Target, a DUF2283 domain-containing protein from Bacteria (possibly one domain of a longer protein): MKVVKMFYDQEGDILEVRFAAGKEGKRTGIGLNEDVTLFCDCDYSEIQGLTILAYSKLVALPPQSLSELEEAPCEVKEKVRKLLQGERLQPFLSLENDGLRLHDVRVTQLASA
Starting antibody Fv, VH and VL: VH: QVQLKESGPGLVAPSQSLSITCTVSGFSLIDHSLNWVRQPPGKGLEWLGMIRGDGSTVYNSALKSRLSISKDNSKSQVFLKMNSLHTDDTARYYCARTGGRAMAYWGQGTTLTVSS VL: DIQMTQSPASLSASVGETVTITCRASGNIRRLLAWYQQKQGKSPQLLVYYWDDQADGVPSRFSGSGSGTQYSLKINSLQPEDFGSYYCQHYRRSQWTFGGGTKLEIK

In silico complex, binder last:
């Protein structure tokens, strides 16, 4: 699993992550909640990026709701839940009882692209 | 499904106070932040502030001393209050939901005229 | 606070032309920038977020670009429904600011 770029913006409190894309074409964004956005291919099969706002606050909190994902069509929700369990995202987040636990990666450096 | 609607007094005299209500449906105010944005006639958009799911607020620093945003989660309502109104406060006032993808949902707006 | 300078303030173009609208931030906004379209008498509608990602239902002829302090919205092959006002907005810090707007008019 290869991270191309990871950057924590301390002034903005924003984590930005980009993964190597295997699929060409138009990228799409998927809001999980007001602070967390995933980016993937148009078929929802490959994670290509992740943006987390208010990052330092969220990693200190209990699992966050998936309030925006719950507004997506059923088929999209199922595909995105599979992506959330994939290896690419495991360093950054995990699902816990339908909540989204965010991991603090500022204390560990992930593998480079 | 996600809907936002502003309602307010329409016309208010200078030096009085404004109260505008944003009523939402299709989502819970505990899970989402709401913004207030205004647009004076013929002018651009101006962000006023927001209230987060946990009730905390952030205000436009230029207007902070006159603004108050509050909400009633059980009624699905967010309130904008503004004191010491001036004719320059004449504008269309919008509420908009913040998401992981910026402000994707907006109300239709309500017009406030501040006039003697 | 980060200020947004949007240019041009107005722009005339014909159907089928390609136009570019530019926003400059007074500090680095790390691509946390959105573009909105507002037709006369209507509410703003999100076009692009995170500098180059299209909102749901937005035609592919709208594209964002940029980094750091300079960002652009490009509209390829203008359609009659594209005329109206456009606003950029950053959301990197707690103080969120709109650009001054660009009025796009039919020539």
């Amino acid at each position: 699993m290869k991270v191309v770029k990871m950057f924590y913006d301390q002034e903005g409190d924003i984590l930005e992550v980009r993964f190597a894309a295997g699929k060409e074409g138009k990228r799409t964004g998927i809001g999980l909640n007001e602070d967390v956005t995933l980016f993937c291919d148009c078929d929802y099969s490959e994670i290509q990026g992740l943006t987390i706002l208010a990052y330092s606050k969220l990693v200190a909190l209990p699992p966050q709701s998936l309030s925006e994902l719950e507004e997506a069509p059923c088929e999209v929700k199922e595909k995105v839940r599979k992506l959330l369990q994939g290896e690419r995202l495991q360093p950054f987040l995990s699902l816990e009882n339908d909540g989204l636990r965010l991991h603090d990666v500022r204390v560990t450096q992930l593998a480079s692209a | 499904q996600v809907q936002l609607k502003e309602s307010g007094p329409g016309l208010v005299a200078p030096s009085q106070s404004l109260s505008i209500t944003c009523t939402v449906s299709g989502f819970s105010l505990i899970d989402h932040s709401l913004n207030w944005v205004r647009q004076p006639p013929g002018k651009g958009l101006e962000w006023l502030g927001m209230i987060r799911g946990d009730g905390s607020t952030v205000y436009n620093s230029a207007l902070k001393s006159r603004l108050s945003i509050s909400k009633d989660n059980s009624k699905s309502q967010v309130f904008l209050k503004m004191n010491s109104l001036h004719t320059d406060d004449t504008a269309r006032y919008y509420c908009a939901r913040t998401g992981g993808r910026a402000m994707a949902y907006w109300g239709q707006g309500t017009t406030l005229t501040v006039s003697s | 606070d980060i200020q947004m300078t949007q240019s041009p303030a107005s722009l005339s173009a014909s159907v089928g032309e390609t136009v570019t609208i530019t926003c400059r931030a007074s500090g680095n906004i790390r691509r946390l920038l959105a573009w909105y379209q507002q037709k006369q008498g209507k509410s703003p509608q999100l076009l692009v977020y995170y500098w180059d990602d299209q909102a749901d239902g937005v035609p592919s002829r709208f594209s964002g670009s940029g980094s750091g302090t300079q960002y652009s919205l490009k509209i390829n092959s203008l359609q009659p429904e594209d005329f109206g006002s456009y606003y950029c907005q950053h959301y990197r810090r707690s103080q969120w600011t709109f650009g001054g707007g660009t009025k796009l008019e039919i020539k």

Residues were numbered sequentially along each chain, so antibody positions may differ from standard schemes. No experiment stood behind any of this: the structures, and every effect on binding, were computed by a model.

The site on the target was a mixed surface. Acidic side chains were spread across it, with Asp9, Glu11 and Glu16 facing VL and Glu34, Glu68 and Glu71 facing VH. Basic Arg27 and Lys57 sat nearer its edges, and Phe7, Ile14, Phe39, Thr51 and Leu53 offered less polar ground. In the starting model, VH Ser33 hydrogen-bonded to Glu34 through both its backbone and its side chain, VH Arg97 formed a salt bridge with Glu71, and the backbone of VH Gly100 paired with that of Glu34. On VL, Arg30 bridged to Glu16, Arg92 to Asp9 and Glu11, and Arg93 to Glu11, while Asp52 and Asp53 both bridged to Arg27. This was the first baseline.

The first candidate carried VH G100M, in CDR-H3. The mutation was predicted to be neutral, and the baseline stayed as it was. Gly100 had paired backbone to backbone with Glu34, and its backbone also bonded to Thr37. Met100 kept the Glu34 pairing and laid its longer side chain against Thr37, Thr51 and Leu53, while VL Tyr49 lost its contact with Phe39. The added nonpolar contact probably did little more than offset what was lost.

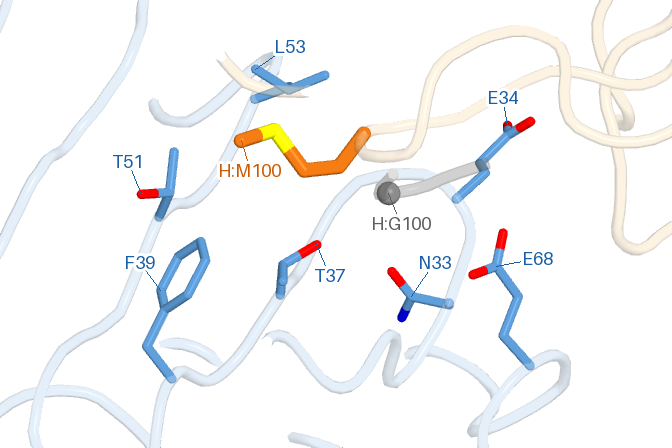
Close-up of VH G100M, with the old side chain in gray, the new one in orange and target residues including Glu34, Thr37, Thr51 and Leu53 in blue. The close-ups each come from a single predicted structure, whose polar contacts are dashed; only those that persist from model to model count as bonds in the text.

The next candidate combined VH D31G/G53S with VL R92Y, touching CDR-H1, CDR-H2 and CDR-L3. Together the three were predicted to be strongly beneficial, a large gain, and they became the new baseline. Asp31 had rested against Ser67; Gly31 only grazed Glu34 and Ser67. Gly53 had made no lasting contact, whereas Ser53 hydrogen-bonded to Glu34. Arg92 gave up its salt bridges with Asp9 and Glu11, and Tyr92 made only light contact with Glu11 and Gly12. Elsewhere, VH Arg101 gained a salt bridge with Glu68 and VH His32 a hydrogen bond to Glu71, while VH Asp54 lost its bridge to Lys57. The new polar contacts with the acidic residues may have helped, but the mutations arrived together and the credit could not be divided.

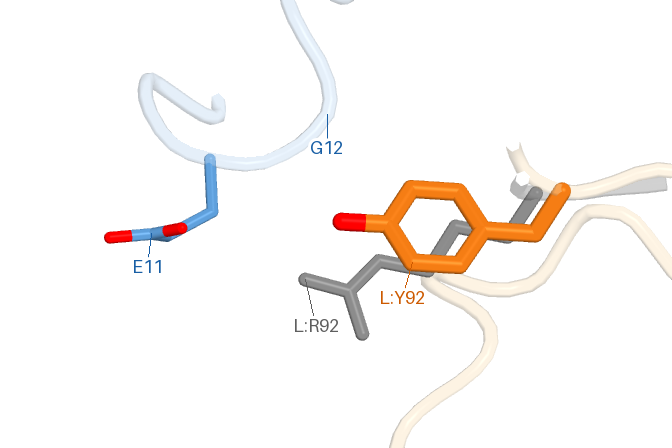
Close-up of VL R92Y, the old binder laid onto the new pose, with target residues Glu11 and Gly12.

On that baseline came VL D53V, in CDR-L2. It was predicted to be advantageous, a plain gain, and it was carried forward. Asp53 had formed a salt bridge with Arg27 while also touching Phe39. Val53 gave up the bridge and kept the contact with Phe39. A nonpolar side chain is the more natural neighbor for Phe39, which may be why the exchange paid; VL Asp52 still bridged to Arg27, so that charge was not left unanswered.

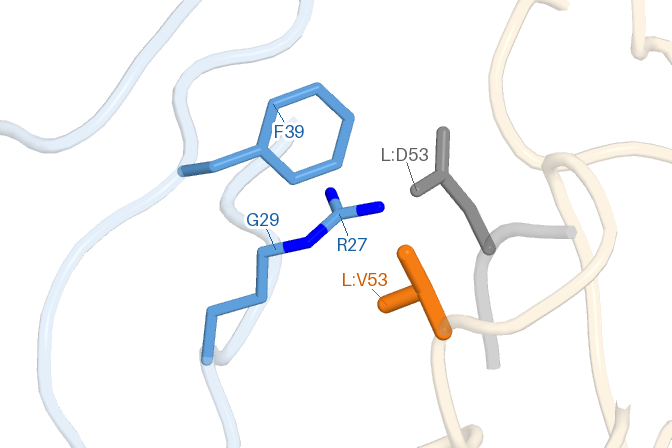
Close-up of VL D53V, with target residues Arg27, Gly29 and Phe39.

VH G100M was then tried again, now on the improved baseline. Once more it was predicted to be neutral and was not adopted. Met100 preserved the backbone pairing with Glu34 and reached Thr51 and Leu53. Around it, VL Arg31 gained a salt bridge with Glu16 and VL Tyr50 a hydrogen bond to Thr51, but VH Arg97 lost a bridge to Glu68 and VH Arg101 its contact with Thr37. As before, gains and losses seemed to cancel.

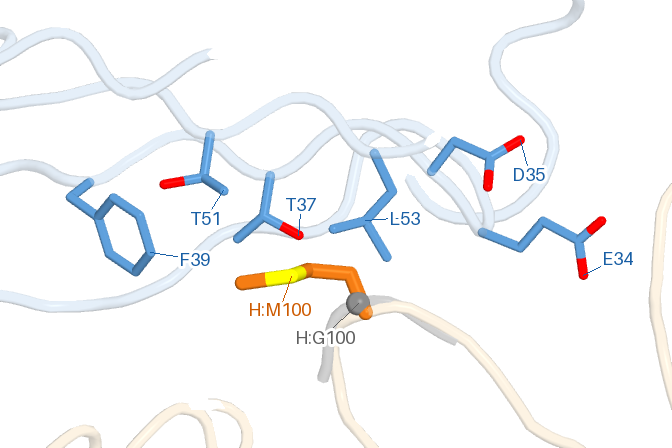
Close-up of VH G100M on the later baseline, with target residues including Glu34, Phe39, Thr51 and Leu53.

VH R101T, also in CDR-H3, was the following candidate. It was predicted to be tolerated, with no real change, and the baseline stood. Arg101 had bridged to Glu68 and lain along Gly31 and Thr37; the shorter, uncharged Thr101 touched Leu53 instead. The binder also settled into a somewhat different placement, in which VH Arg52 gained a salt bridge with Glu34. That new bridge may have made up for the lost one, though the shift makes a contact-by-contact comparison less certain.

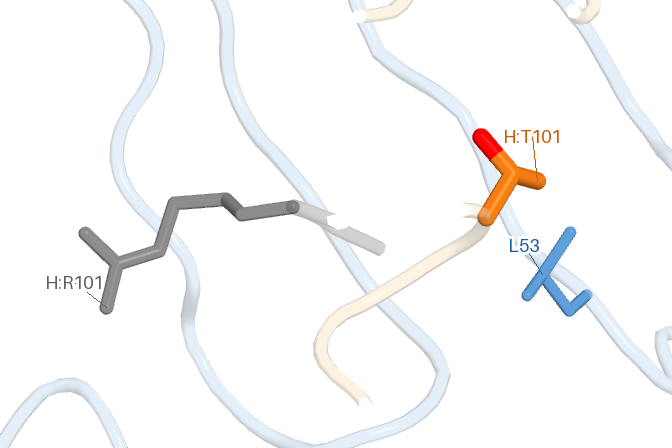
Close-up of VH R101T, the old binder laid onto the new pose, with target residue Leu53.

Next came VH F27N together with VL Y50K/V53E. The combination was predicted to be strongly deleterious, a large loss, and was set aside. Phe27 had scarcely met Glu71, and Asn27 lay against it more fully. Tyr50 had hydrogen-bonded to Glu16 and rested on Phe39 and Thr51; Lys50 kept those neighbors and formed a salt bridge with Glu16. Glu53 bridged to Arg27 while still touching Phe39. On paper these look like good contacts, so they do not explain the result. The backbone of VH Ser33 did lose its hydrogen bond to Glu34, but no single mutation could be blamed.

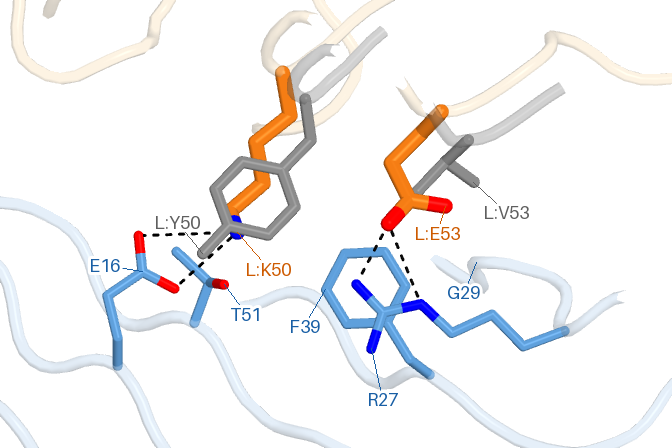
Close-up of VL Y50K/V53E, with target residues including Glu16, Arg27, Phe39 and Thr51.

VH G31N returned to CDR-H1. It was predicted to be neutral, and the baseline was kept. Where Gly31 had only brushed Glu34 and Ser67, Asn31 sat more firmly against Ser67. VH Val2 lost its contact with Glu71, and VH Arg97 its bridge to Glu68. A small, uncharged side chain seems to fit here without adding much.

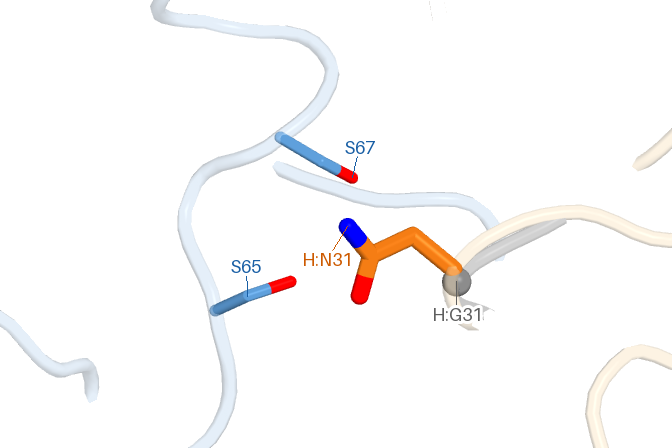
Close-up of VH G31N, with target residues Ser65 and Ser67.

A candidate confined to VL followed: L32F/D52K/Y92R. The set was predicted to be neutral overall, so nothing was carried forward. Leu32 had touched Ile14, and Phe32 extended to Glu16 and Thr51 as well. Asp52 had bridged to Arg27, but Lys52, with the same charge as that arginine, had no lasting contact. Tyr92 had hydrogen-bonded to the backbone of Gly12 and lain against Gly12, Ile14 and Leu53; Arg92 replaced this with salt bridges to Asp9 and Glu11. Gains at some positions may have hidden losses at others, so each mutation's own effect remained unknown.

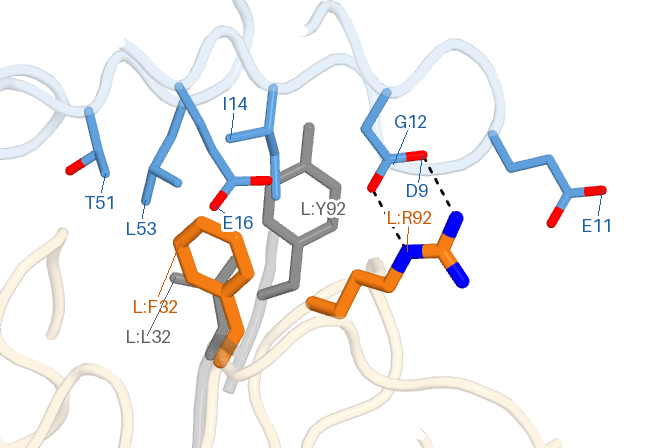
Close-up of VL L32F/Y92R, the old binder laid onto the new pose, with target residues including Asp9, Glu11, Ile14 and Thr51.

VH position 100 was then changed to a larger aromatic residue, G100W. This was predicted to be highly damaging, and the baseline did not move. The backbone pairing between Gly100 and Glu34 disappeared, and the backbone of Trp100 bonded to Glu68 instead. VH His32 also lost contacts with Ser67 and Glu68. Met100 had kept the Glu34 pairing, so the likeliest reading is that tryptophan was too bulky for the loop to hold its place.

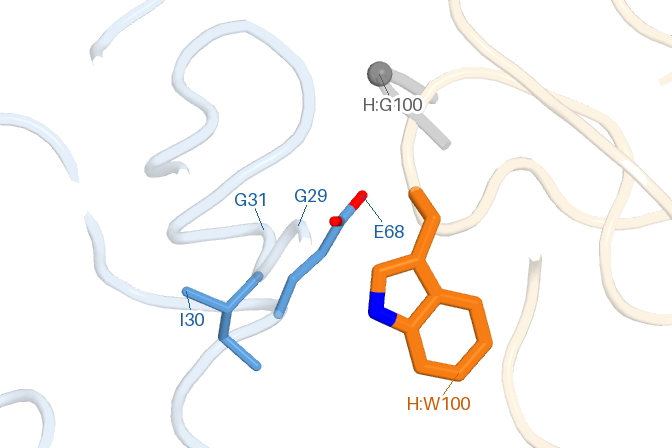
Close-up of VH G100W, the old binder laid onto the new pose, with target residues Gly29, Ile30, Gly31 and Glu68.

VL R30I, in CDR-L1, came next. It was predicted to be beneficial, a plain gain, and it joined the baseline. Arg30 had formed salt bridges with Asp9 and Glu11 while lying along Asp9, Gly12 and Ile14. Ile30 gave up both bridges and rested on Phe7, Asp9 and Ile14. Nearby, VL Arg31 gained a salt bridge with Glu16, and VL Tyr92 a hydrogen bond to Asp9. A greasy side chain probably suits Phe7 and Ile14 better than a charged one, while neighboring residues still answered the acids.

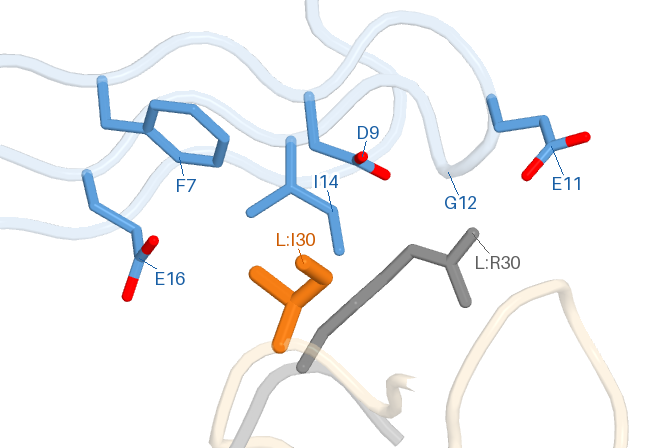
Close-up of VL R30I, with target residues including Phe7, Asp9, Glu11 and Ile14.

VL R93K tested a close relative in CDR-L3. It was predicted to be neutral, and the baseline was unchanged. Arg93 had lain against Glu11; Lys93 did the same and added a salt bridge with it. VH Arg97 lost its bridge to Glu68 in this model. The kept contact with Glu11 fits the flat result, and the extra bridge brought no visible benefit.

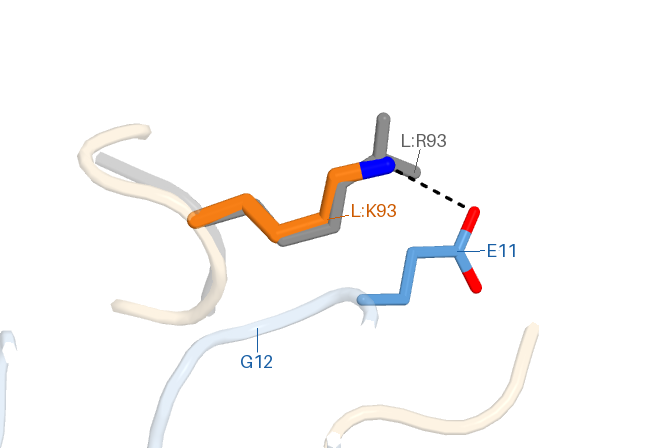
Close-up of VL R93K, with target residues Glu11 and Gly12.

The next candidate joined VH G31D/S33N to VL Y92R. It was predicted to be strongly deleterious, and the baseline remained. Asp31 hydrogen-bonded to Ser65 and lay against Ser67. Ser33 had bonded to Glu34 through backbone and side chain alike; Asn33 kept only the backbone bond, with its side chain resting on Glu34. Tyr92 had hydrogen-bonded to Asp9 and to the backbone of Gly12 while covering Asp9, Gly12 and Ile14, whereas Arg92 was left with Asp9 alone, through a salt bridge and close contact. Lost bonding at Glu34 and lost coverage around Ile14 may both have counted, but nothing separated the three mutations.

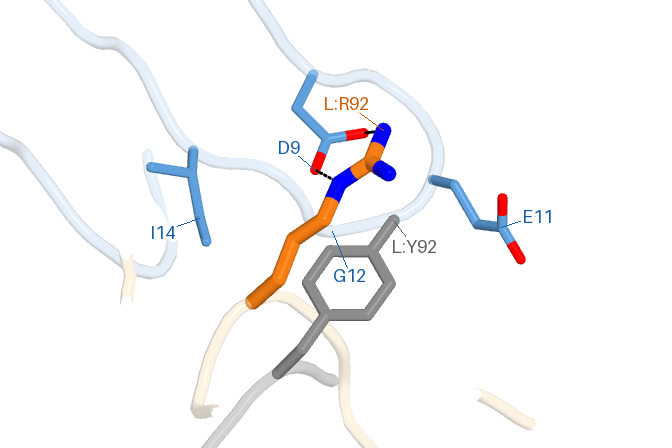
Close-up of VL Y92R, with target residues Asp9, Glu11, Gly12 and Ile14.

VH G99E placed an acid in CDR-H3. It was predicted to be highly damaging and was not kept. Gly99 had only skimmed Glu34 and Leu53, but Glu99 came close to Glu71, another negative charge. The backbone bond from VH Ser33 to Glu34 was lost, along with the salt bridges from VH Asp54 to Lys57 and from VH Arg97 to Glu68. Repulsion between the two acids is the likely cause.

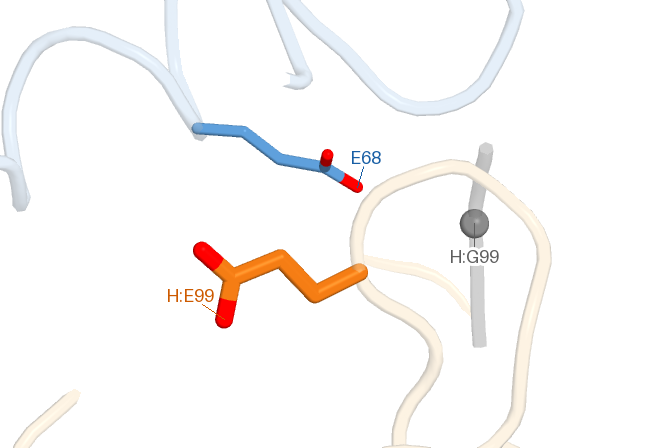
Close-up of VH G99E, the old binder laid onto the new pose, with target residue Glu68.

VH S33D altered the residue bonded to Glu34. It was predicted to be strongly deleterious, another large loss, and the baseline held. Asp33 kept the backbone hydrogen bond but lost the side-chain one, leaving its negative charge near that of Glu34. VH Ser53 also lost its hydrogen bond to Glu34, and VH Asp54 its bridge to Lys57. Here too, like charges probably pushed apart.

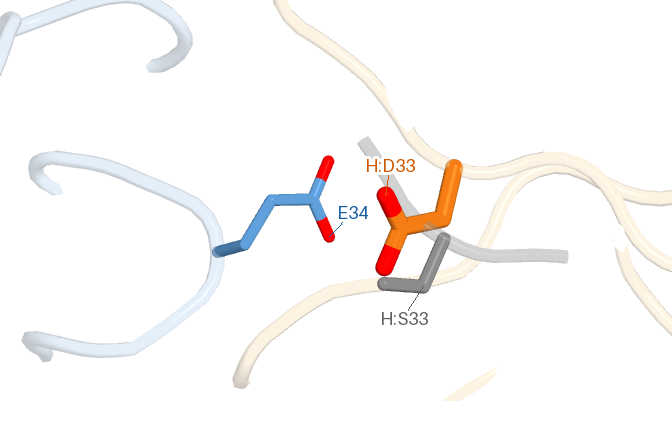
Close-up of VH S33D, with target residue Glu34.

VL R93L removed the charge at position 93 altogether. It was predicted to be tolerated, with no meaningful change, and the baseline stayed. Leu93 lay against Glu11 just as Arg93 had. With arginine, lysine and leucine ranking alike, contact with Glu11 seemed to be enough, and charge made little difference.

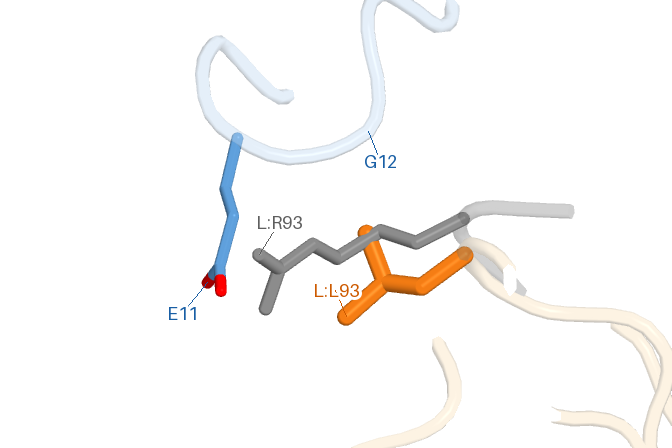
Close-up of VL R93L, with target residues Glu11 and Gly12.

VL Y50W exchanged one aromatic residue for another in CDR-L2. It was predicted to be neutral and was not carried forward. Tyr50 had hydrogen-bonded to Glu16 while covering Glu16, Phe39 and Thr51. Trp50 lost the hydrogen bond but covered the same three residues. That shared aromatic coverage probably explains why the two ranked alike.

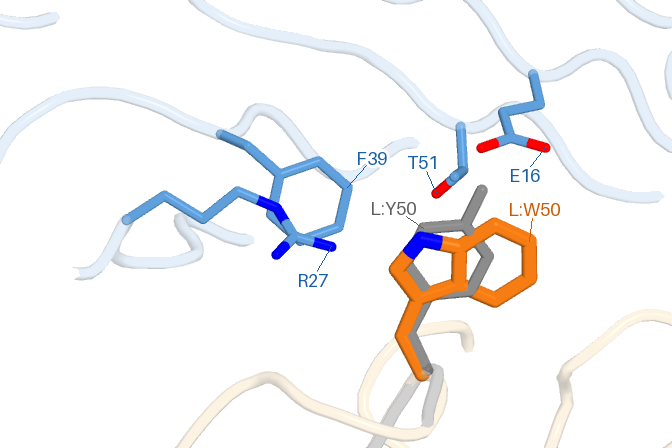
Close-up of VL Y50W, with target residues Glu16, Arg27, Phe39 and Thr51.

VH R97L took the positive charge out of CDR-H3. It was predicted to be highly damaging, a large loss, and the baseline was retained. Arg97 had bridged to both Glu68 and Glu71, while Leu97 made no lasting contact with the target. The backbone pairing between VH Gly100 and Glu34 went as well. Several neutral candidates had lost the Glu68 bridge, so the likelier cause is the loss of the whole charged anchor, including its hold on Glu71.

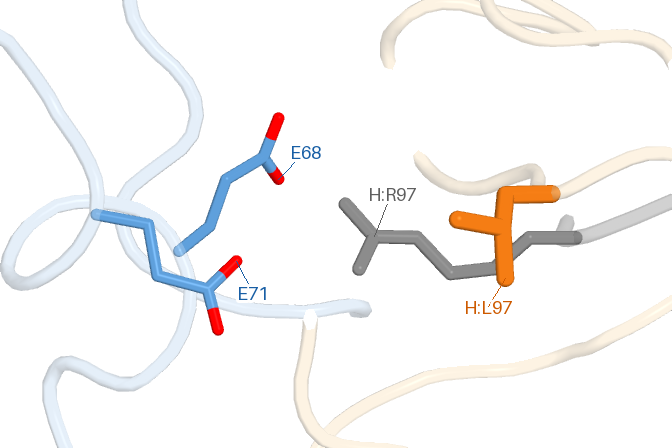
Close-up of VH R97L, with target residues Glu68 and Glu71.

The best design was therefore the baseline set by VL R30I. It carried VH D31G/G53S and VL R30I/D53V/R92Y, and was predicted to be a large gain over the starting antibody.

Best design, VH and VL: VH: QVQLKESGPGLVAPSQSLSITCTVSGFSLIGHSLNWVRQPPGKGLEWLGMIRSDGSTVYNSALKSRLSISKDNSKSQVFLKMNSLHTDDTARYYCARTGGRAMAYWGQGTTLTVSS VL: DIQMTQSPASLSASVGETVTITCRASGNIIRLLAWYQQKQGKSPQLLVYYWDVQADGVPSRFSGSGSGTQYSLKINSLQPEDFGSYYCQHYYRSQWTFGGGTKLEIK

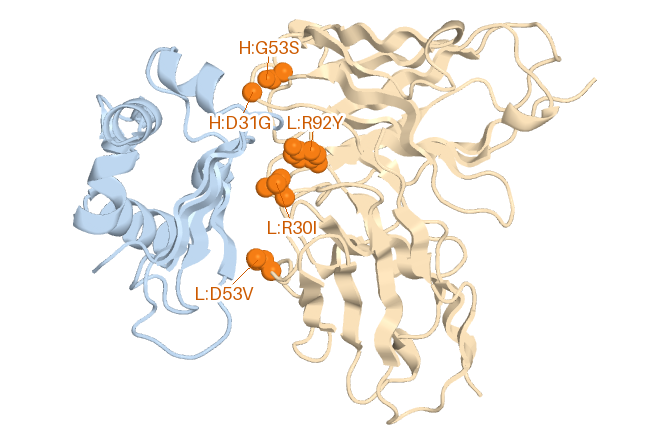
The whole final complex, target in pale blue and binder in pale orange, with the side chains that differ from the start shown as orange spheres.

Taken together, the predictions favored a binder whose VH met the acidic patch of Glu34, Glu68 and Glu71 with positive charge and hydrogen bonds. VH 97 called for arginine, since leucine there was costly. VH 33 favored serine, and aspartate was strongly disfavored; asparagine appeared only in a damaging combination, so its own effect is open. VH 99 favored glycine over glutamate. VH 100 accepted glycine or methionine, both of which kept the backbone pairing with Glu34, but not tryptophan. VH 101 was more forgiving, taking arginine or threonine. Glycine and asparagine ranked alike at VH 31, and the value of Ser53 was never isolated from the mutations that came with it.

On VL, the predictions favored nonpolar side chains where Phe7, Ile14 and Phe39 lay: isoleucine over arginine at position 30, and valine over aspartate at position 53. Position 50 suited a broad aromatic residue, tyrosine or tryptophan, against Phe39 and Thr51. Position 93 needed only a side chain that could lie against Glu11. Tyr92 made good contacts with Asp9, Gly12 and Ile14 in the final model, yet arginine appeared there in both a neutral and a damaging combination, so that preference remains tentative.

The clearest thing to avoid was new negative charge on VH facing Glu34 or Glu71. The subtler lesson was that an extra salt bridge did not reliably help: two of the gains on VL came from giving one up for a better nonpolar fit, while nearby residues still answered the target's charges.